Scientist: A tryptophan sits on a helix in this site on Cmr5, a bacterial protein of type III-B CRISPR complexes. Here are the sequences.

Target: MPTTSLDQQRAAYAWQCVQGCSGDYTNLAKAAPALIMNNGLMQALAFYQSKSKPHHLALNKHLREWLKTRFPKQFAGGNYAEVMQGLFGCEDPHFYPQATDETLALLRWIRQFAAANS

Starting antibody Fv: VH: QVQLKQSGPGLVQPGGSLSITCTVSGFSLTDYHVHWVRQSPGKGLEWLGVIYASGSTNYNTPFTSRLSINKDNSKSQVFFKMNSLQSNDTAIYYCARDPALILIDRQYWGQGTLVTVSA VL: DIQMTQSPVILSVSPGERVSFSCRASQSVMFFVHWYQQRTNGSPRLLIKYASTLESGIPSRFSGSGSGTDFTLSINSVESEDIADYYCQQVLSNPWTFGAGTKLELK

Here is the predicted structure of the unmutated complex.
Amino acid sequence: MPTTSLDQQRAAYAWQCVQGCSGDYTNLAKAAPALIMNNGLMQALAFYQSKSKPHHLALNKHLREWLKTRFPKQFAGGNYAEVMQGLFGCEDPHFYPQATDETLALLRWIRQFAAANS
Amino acid sequence: QVQLKQSGPGLVQPGGSLSITCTVSGFSLTDYHVHWVRQSPGKGLEWLGVIYASGSTNYNTPFTSRLSINKDNSKSQVFFKMNSLQSNDTAIYYCARDPALILIDRQYWGQGTLVTVSA
Amino acid sequence: DIQMTQSPVILSVSPGERVSFSCRASQSVMFFVHWYQQRTNGSPRLLIKYASTLESGIPSRFSGSGSGTDFTLSINSVESEDIADYYCQQVLSNPWTFGAGTKLELK
Repeated sequence: MPTTSLDQQRAAYAWQCVQGCSGDYTNLAKAAPALIMNNGLMQALAFYQSKSKPHHLALNKHLREWLKTRFPKQFAGGNYAEVMQGLFGCEDPHFYPQATDETLALLRWIRQFAAANS
Repeated sequence: QVQLKQSGPGLVQPGGSLSITCTVSGFSLTDYHVHWVRQSPGKGLEWLGVIYASGSTNYNTPFTSRLSINKDNSKSQVFFKMNSLQSNDTAIYYCARDPALILIDRQYWGQGTLVTVSA
Repeated sequence: DIQMTQSPVILSVSPGERVSFSCRASQSVMFFVHWYQQRTNGSPRLLIKYASTLESGIPSRFSGSGSGTDFTLSINSVESEDIADYYCQQVLSNPWTFGAGTKLELK
């Protein structure tokens, strides 16, 4: 029986993610919800991967590992190719909106905690 | 298999320096934070500092002038160095990996390094 | 720094009894509390993470509860292997801080 709520699990993970983060990571995290809402989750992950600076790769990794944790059957693993293949290839029409909503829910915590650490 | 293995025990003279190497396996230092904690009869469990996955560090205030934590990601090693040891620094020193994912990850500790400071 | 105050210092119990360990934080730490067991000559062993989540491999007789400033670790039926020192730790704010511990002993 889990005694920690899903939102508490998001908060605990987000807290770990932001420890030691840079100001650049904080700024990236602040902009991430709008990028996802305007361009889509896959495009946001692809963008961060293409930029390839440490803070882009860090945020990308934080989102991907959370997605793997939340939807373990949808992804072969947590690396960039595995997560993108799971997002692109899923036949369940409800999955991609769920993954997007989950990512936005995590980002609310990441943004708040990153700002507090900066 | 996740492991943190610490270098062996130390006998340090007052004013001397302590170096401990924590060699990790089963995970990448670019993915996890590594914390240092010591345990002594007088002060119990005391947090000393952390080296984050990013490579940045945070030290407990009393130790900022004499503690240095570094790592080599390619060698999977974390290096703990403390200077100006006195008798009250006698303790068991541990490195520990914090869980990142609350439901999947476990916390792991090194076996400890007994450090004795005596003349 | 956030102080973590444990009580009592010693718990003496018979096997099979239920016991509870208390931990109080000097200010709110939300649910960011860990509980540890340390047997003689052993390293600390994480039992409960984030106030109430049982660590992998820990017997179900252990449980944790609380939020904010007041936290409880419970063993619903003490076994002889549970004889150890027990520590709470807050992990919300650097520096991490630990309680002074509670010793569990058999009567």

How does the antibody meet it?

Colleague: Every structure and outcome here is a computed prediction, not a measurement. Numbering is sequential along each chain; HC and LC mark the antibody's heavy and light chains, and unprefixed residues are the target's. The tryptophan, W15, lies against LC F32 and LC L92. The third HC loop runs along Q9, Y13 and Q16, while the second meets the loop holding Q19 and G20.

Scientist: The first step combines HC D31E, HC S56D and HC D98S. Is the effect on affinity positive, negative or null?

Colleague: Strongly negative, as predicted, with no reliable pose. In the baseline, our best design so far, HC D31 forms a salt bridge with K61, HC S56 hydrogen-bonds to the G20 backbone, and HC D98 grazes Q16. Any of the edits could be responsible.

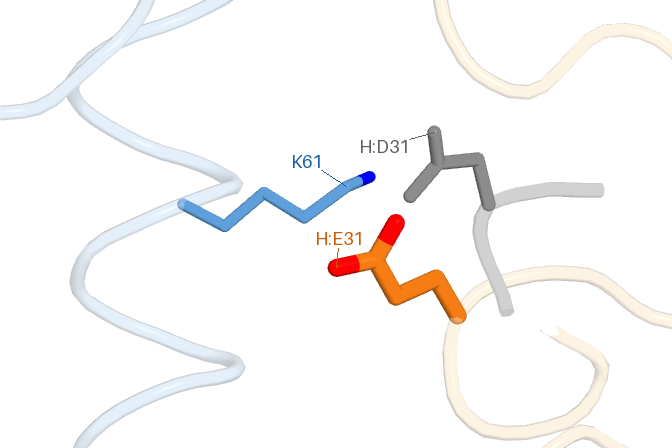
HC D31E near target K61, with the old side chain gray, the new one orange and the target blue. Each close-up shows one of several predicted models, with close polar atoms joined by dashes; a bond that most other predictions lack is treated as absent in the text.

Scientist: Would you expect HC Y52F, HC L103K and HC I104M to destabilise the complex?

Colleague: Yes, probably severely; no convincing pose emerges. HC Y52, which rests on Q19 and G20, loses its hydroxyl, and a charge replaces the leucine against Q9. HC I104 has no stable contact to lose. Their effects can't be separated.

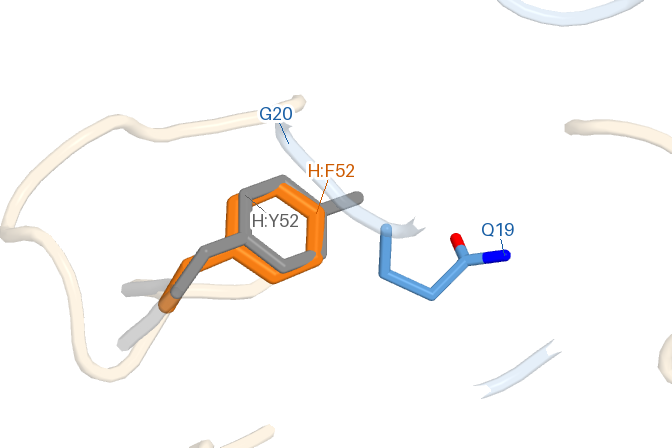
HC Y52F with target Q19 and G20.

Scientist: Where does HC Y52T alone stand against the baseline?

Colleague: Behind it in predicted binding, and its placement is uncertain. Threonine is probably too short to cover Q19 and G20 as the ring does.

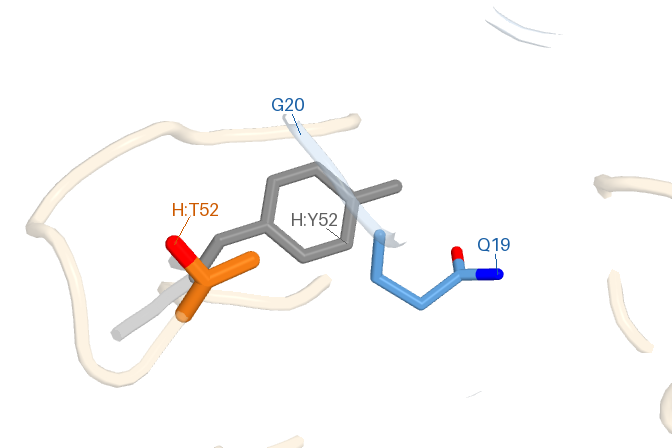
HC Y52T with target Q19 and G20.

Scientist: What is the effect of HC A100Y on affinity?

Colleague: Strongly positive in the prediction, so it becomes the baseline. Alanine only brushes Y13 and Q16, whereas tyrosine packs against both, apparently filling spare room beside the helix. HC L101 also gains contact with W66, HC I102 with A12, and LC M30 with W109.

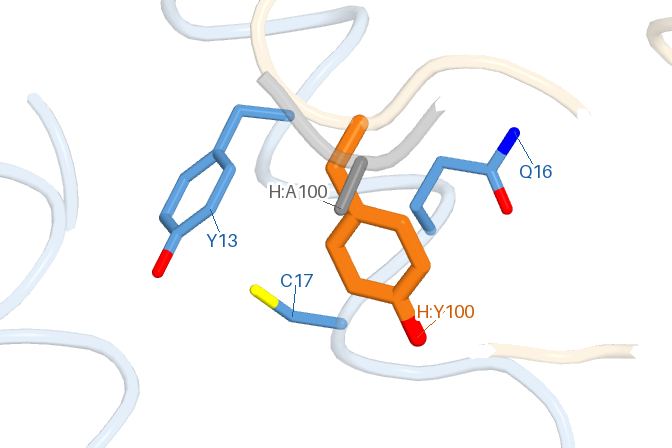
HC A100Y with target Y13, Q16 and C17.

Scientist: Would HC P99A, LC F31T and LC F32W destabilise the complex?

Colleague: Yes, very likely by a lot, and no pose is trustworthy. The baseline's HC P99 bonds to Q16 through its backbone, LC F31 covers Q8, A11 and A12, and LC F32 covers A12 and W15. Shrinking one ring while enlarging the other may spoil that fit, though no edit is isolated.

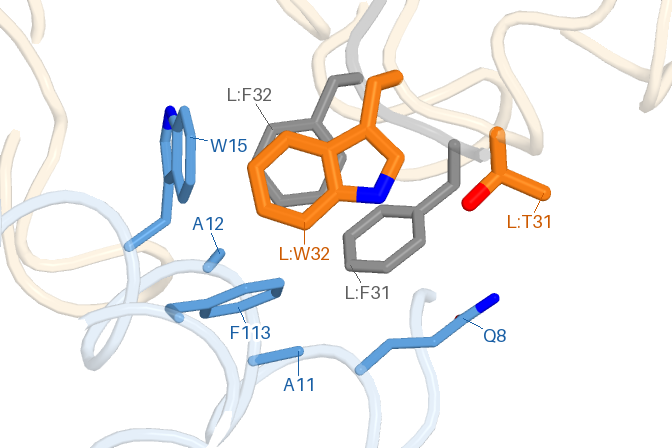
LC F32W and LC F31T laid onto the earlier design's pose, with target Q8, A11, A12, W15 and F113.

Scientist: Where do HC P99E, HC I102P and LC V33L leave us?

Colleague: Behind the baseline, by prediction. HC E99 lacks the backbone bond to Q16, and HC 102 moves from T4, Q9 and A12 to A12, Y13 and Q16. HC Y100 loses its packing on Q16 and HC L101 on W66, so relocating a proline may reshape the loop. LC 33 has no steady contact either way.

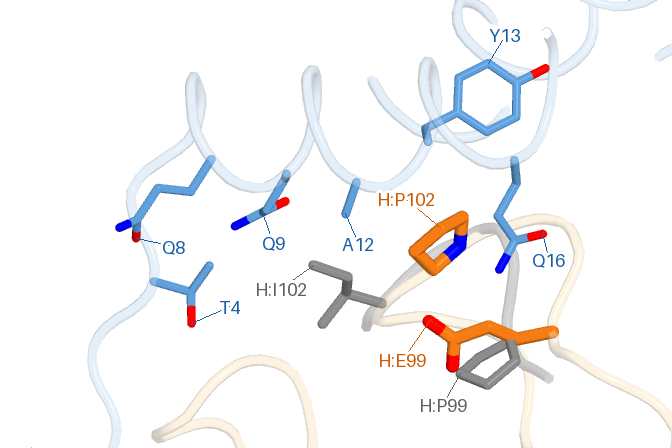
HC I102P and HC P99E with target T4, Q8, Q9, A12, Y13 and Q16.

Scientist: Are HC H33Y and HC L103R positive, negative or null for affinity?

Colleague: Heavily negative, the prediction says, without a dependable pose. The edits remove a histidine that bonds to the Q16 backbone and rests on Q19, and put a charge where leucine meets Q9. Either could matter.

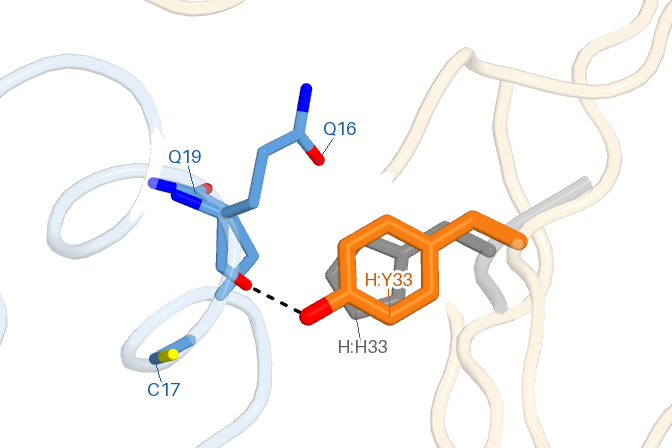
HC H33Y with target Q16, C17 and Q19.

Scientist: Would HC H33F by itself destabilise the complex?

Colleague: Yes, a large loss is expected, again with no settled pose. Phenylalanine keeps a ring but cannot hydrogen-bond to the Q16 backbone. Histidine's compact, polar ring seems to be what fits.

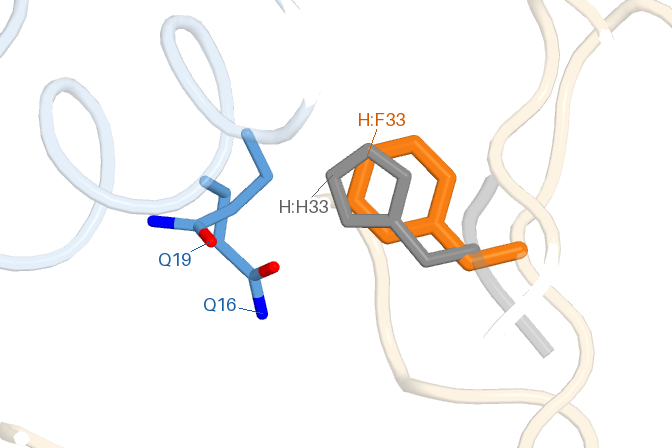
HC H33F with target Q16 and Q19.

Scientist: How does HC S56I with LC Y50D compare with the baseline?

Colleague: Far behind in modelled binding. HC 56 just skims G20 before and after, but aspartate gives up the tyrosine's packing on A12. The pose shifts, with HC L101 leaving W66 and T69 and HC L103 reaching T69. I suspect the lost ring, but both edits come together.

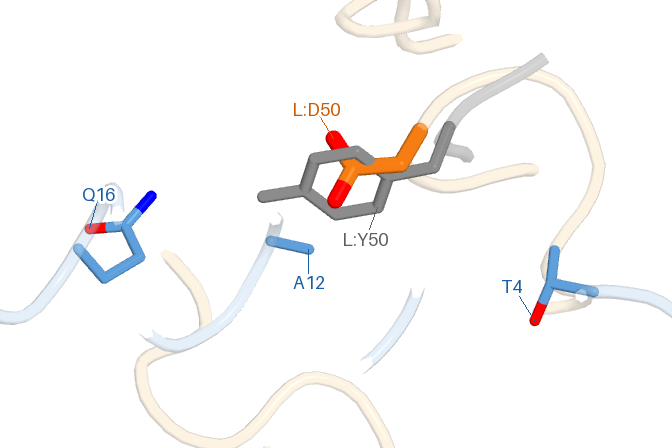
LC Y50D with target T4, A12 and Q16.

Scientist: What effect do HC S54T and HC P99I have on affinity?

Colleague: A positive predicted effect, and both carry forward. Threonine keeps serine's bond to the G20 backbone and, with its extra methyl, packs against G20 and C21. HC I99 retains the backbone bond to Q16. LC M30 leaves W109, and HC D31 no longer sits near the like charge of E65. Neither edit can take sole credit.

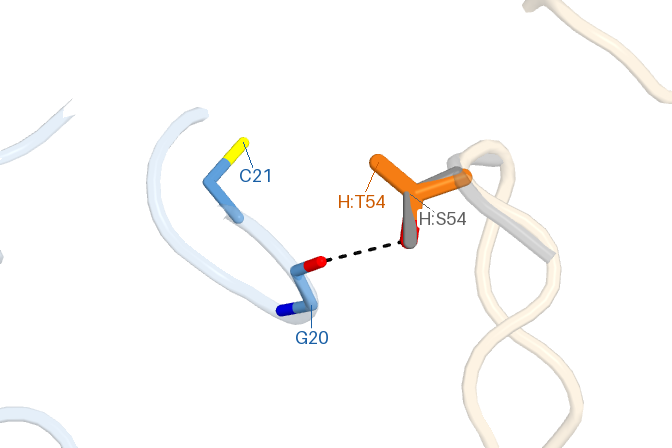
HC S54T with target G20 and C21.

Scientist: Would you expect HC A53D, LC V91I and LC W96R to destabilise the complex?

Colleague: No, it is likely stabilised, and all three join the baseline. LC W96 has no steady contact, whereas arginine, a long hydrogen-bond donor, reaches Q16. HC 53 stays off the target and LC 91 still grazes W15. HC T30 gains a backbone bond to K61, while HC T54 loses C21. The new bonds may explain the gain, which belongs to the set.

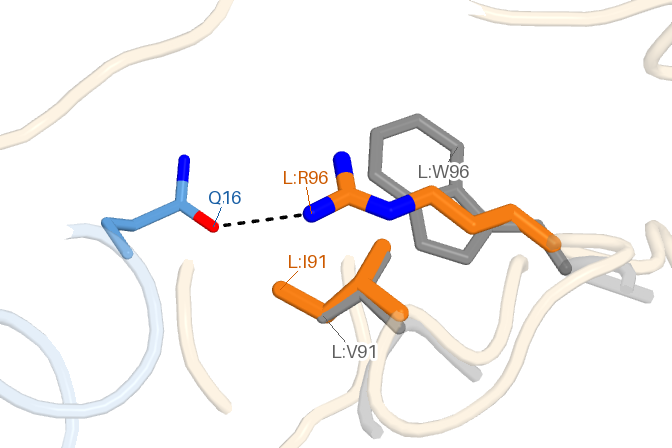
LC V91I and LC W96R with target Q16.

Scientist: Where does a variant with HC H33T, LC I91L and LC L92Y stand?

Colleague: Far behind the baseline, as computed. HC 33 and HC I99 both lose their bonds to Q16. LC Y92 gives up leucine's packing and backbone bond at W15. New bonds from the LC L91 backbone to W15 and from LC Y50 to Q16 apparently don't compensate.

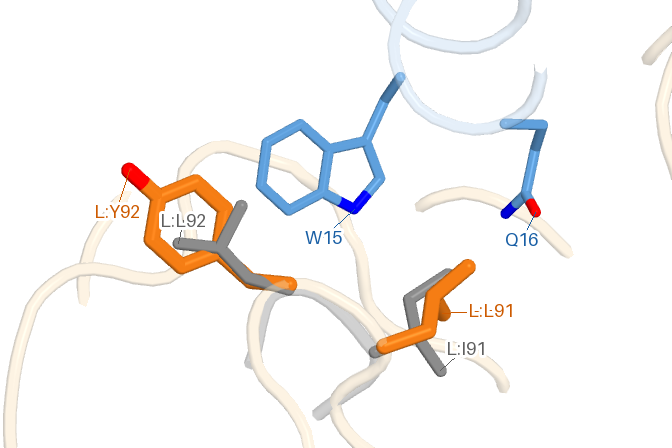
LC L92Y and LC I91L with target W15 and Q16.

Scientist: Is HC L101I positive, negative or null for affinity?

Colleague: About null in the prediction, so leucine stays. Isoleucine keeps Y13 and T69 but loses W66, suggesting that this last contact adds little.

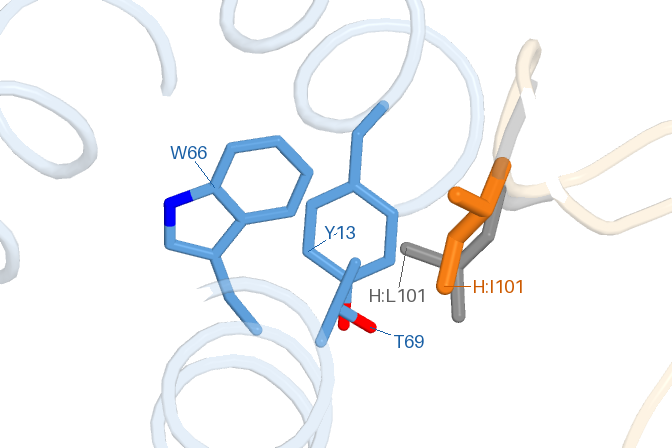
HC L101I with target Y13, W66 and T69.

Scientist: Would HC Y100V destabilise the complex?

Colleague: Yes, it likely does. Tyrosine spans Y13, Q16 and C17, while valine reaches only Y13. LC R96 also loses its bond to Q16, and HC D31 comes near E65 again. Like alanine, valine seems too small here.

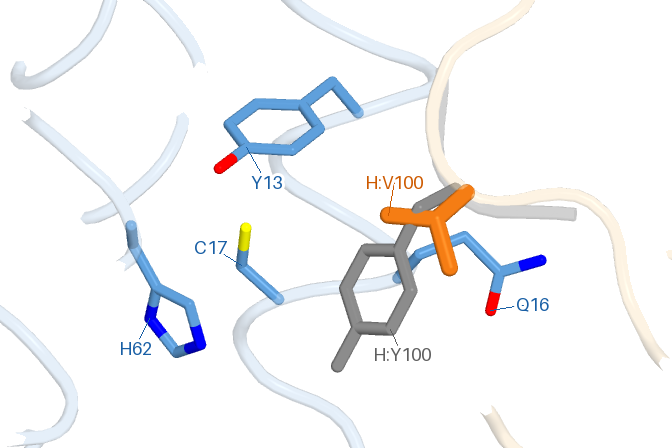
HC Y100V with target Y13, Q16, C17 and H62.

Scientist: How does LC F32L stand relative to the baseline?

Colleague: Far behind in predicted binding. Phenylalanine packs against A12 and W15, but leucine only brushes W15, and HC T54 loses its packing on G20. LC F31 gains A11 and LC I91 a backbone bond to W15, yet the broad, flat ring appears to matter more.

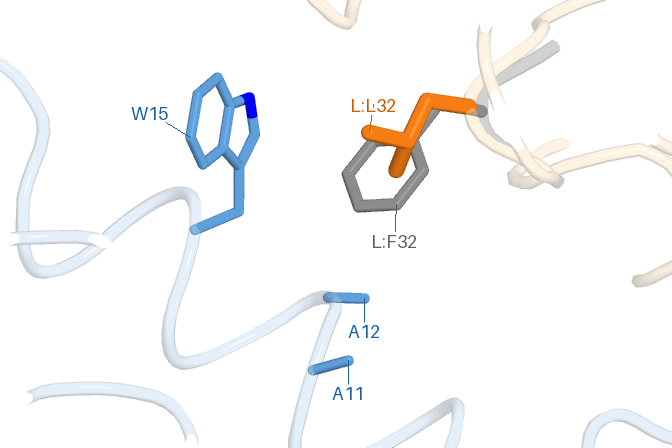
LC F32L with target A11, A12 and W15.

Scientist: What does LC F31Q do to affinity?

Colleague: The predicted effect is strongly negative. The ring lies on Q8 and A12, whereas glutamine hardly meets Q8 and A11. LC F32 also loses A12, and HC T30 its bond to K61, though LC I91 bonds to W15. A flexible polar side chain probably covers this alanine-rich patch poorly.

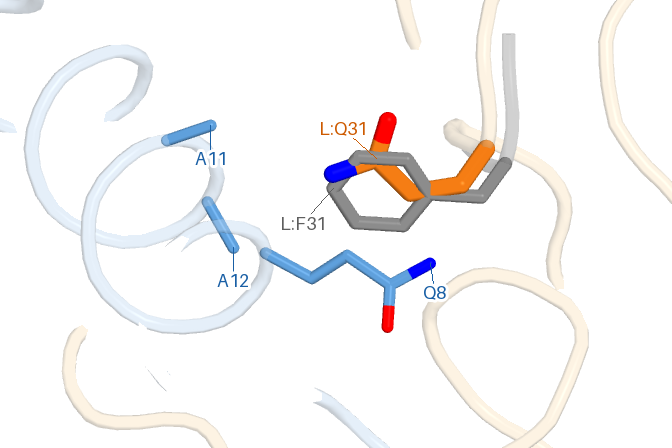
LC F31Q with target Q8, A11 and A12.

Scientist: Would you expect HC Y52R to destabilise the complex?

Colleague: Yes, likely by a wide margin. Arginine still packs against Q19 and G20, but HC T54 and HC S56 lose their bonds to the G20 backbone. Tyrosine may therefore help position its neighbours as well.

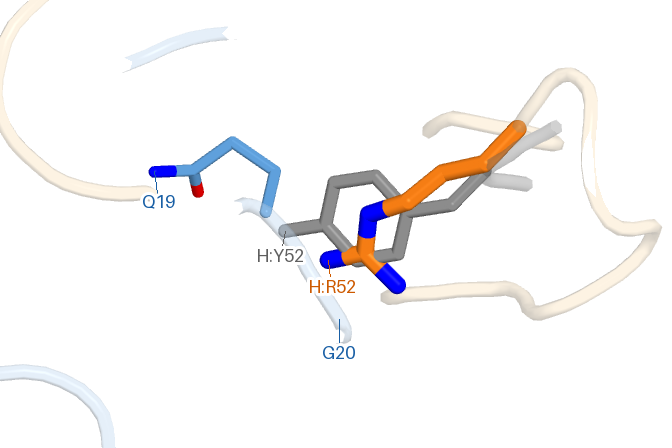
HC Y52R with target Q19 and G20.

Scientist: Which design is best overall?

Colleague: The one carrying HC A53D, HC S54T, HC P99I, HC A100Y, LC V91I and LC W96R. It is predicted to bind far better than the start, with a confidently modelled interface.

Its sequence: VH: QVQLKQSGPGLVQPGGSLSITCTVSGFSLTDYHVHWVRQSPGKGLEWLGVIYDTGSTNYNTPFTSRLSINKDNSKSQVFFKMNSLQSNDTAIYYCARDIYLILIDRQYWGQGTLVTVSA VL: DIQMTQSPVILSVSPGERVSFSCRASQSVMFFVHWYQQRTNGSPRLLIKYASTLESGIPSRFSGSGSGTDFTLSINSVESEDIADYYCQQILSNPRTFGAGTKLELK

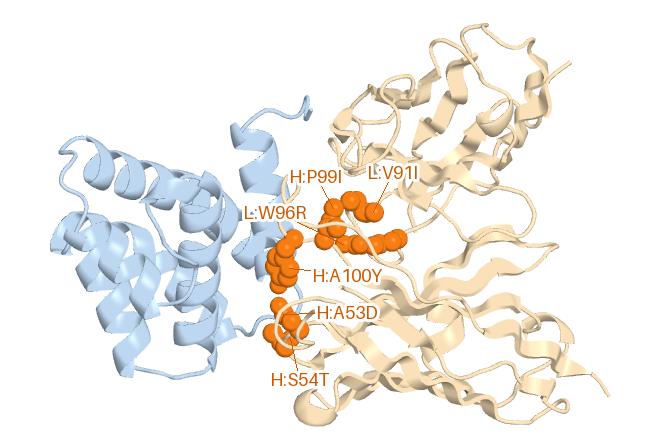
The final complex, with the target pale blue, the binder pale orange and side chains that differ from the start as orange spheres.

Scientist: So what does this target want from a binder?

Colleague: The predictions favor aromatic cover along the helix: tyrosine at HC 100 over Y13, Q16 and C17, phenylalanines at LC 31 and LC 32 across Q8, A12 and W15, and probably LC Y50 on A12. Leucine or isoleucine suits HC 101.

They also favor hydrogen bonds around Q16, from HC H33, HC D98, the HC 99 backbone and LC R96. At G20, they favor HC Y52 beside the small hydroxyl side chains of HC T54 and HC S56. The best design also keeps HC D31 paired with K61 and LC L92 on W15.

Avoid trading the rings at HC 52, HC 100, LC 31 or LC 32 for smaller or flexible side chains, or replacing HC H33. Positive charge at HC 103 and proline at HC 102 are suspect too, though they appear only alongside other edits.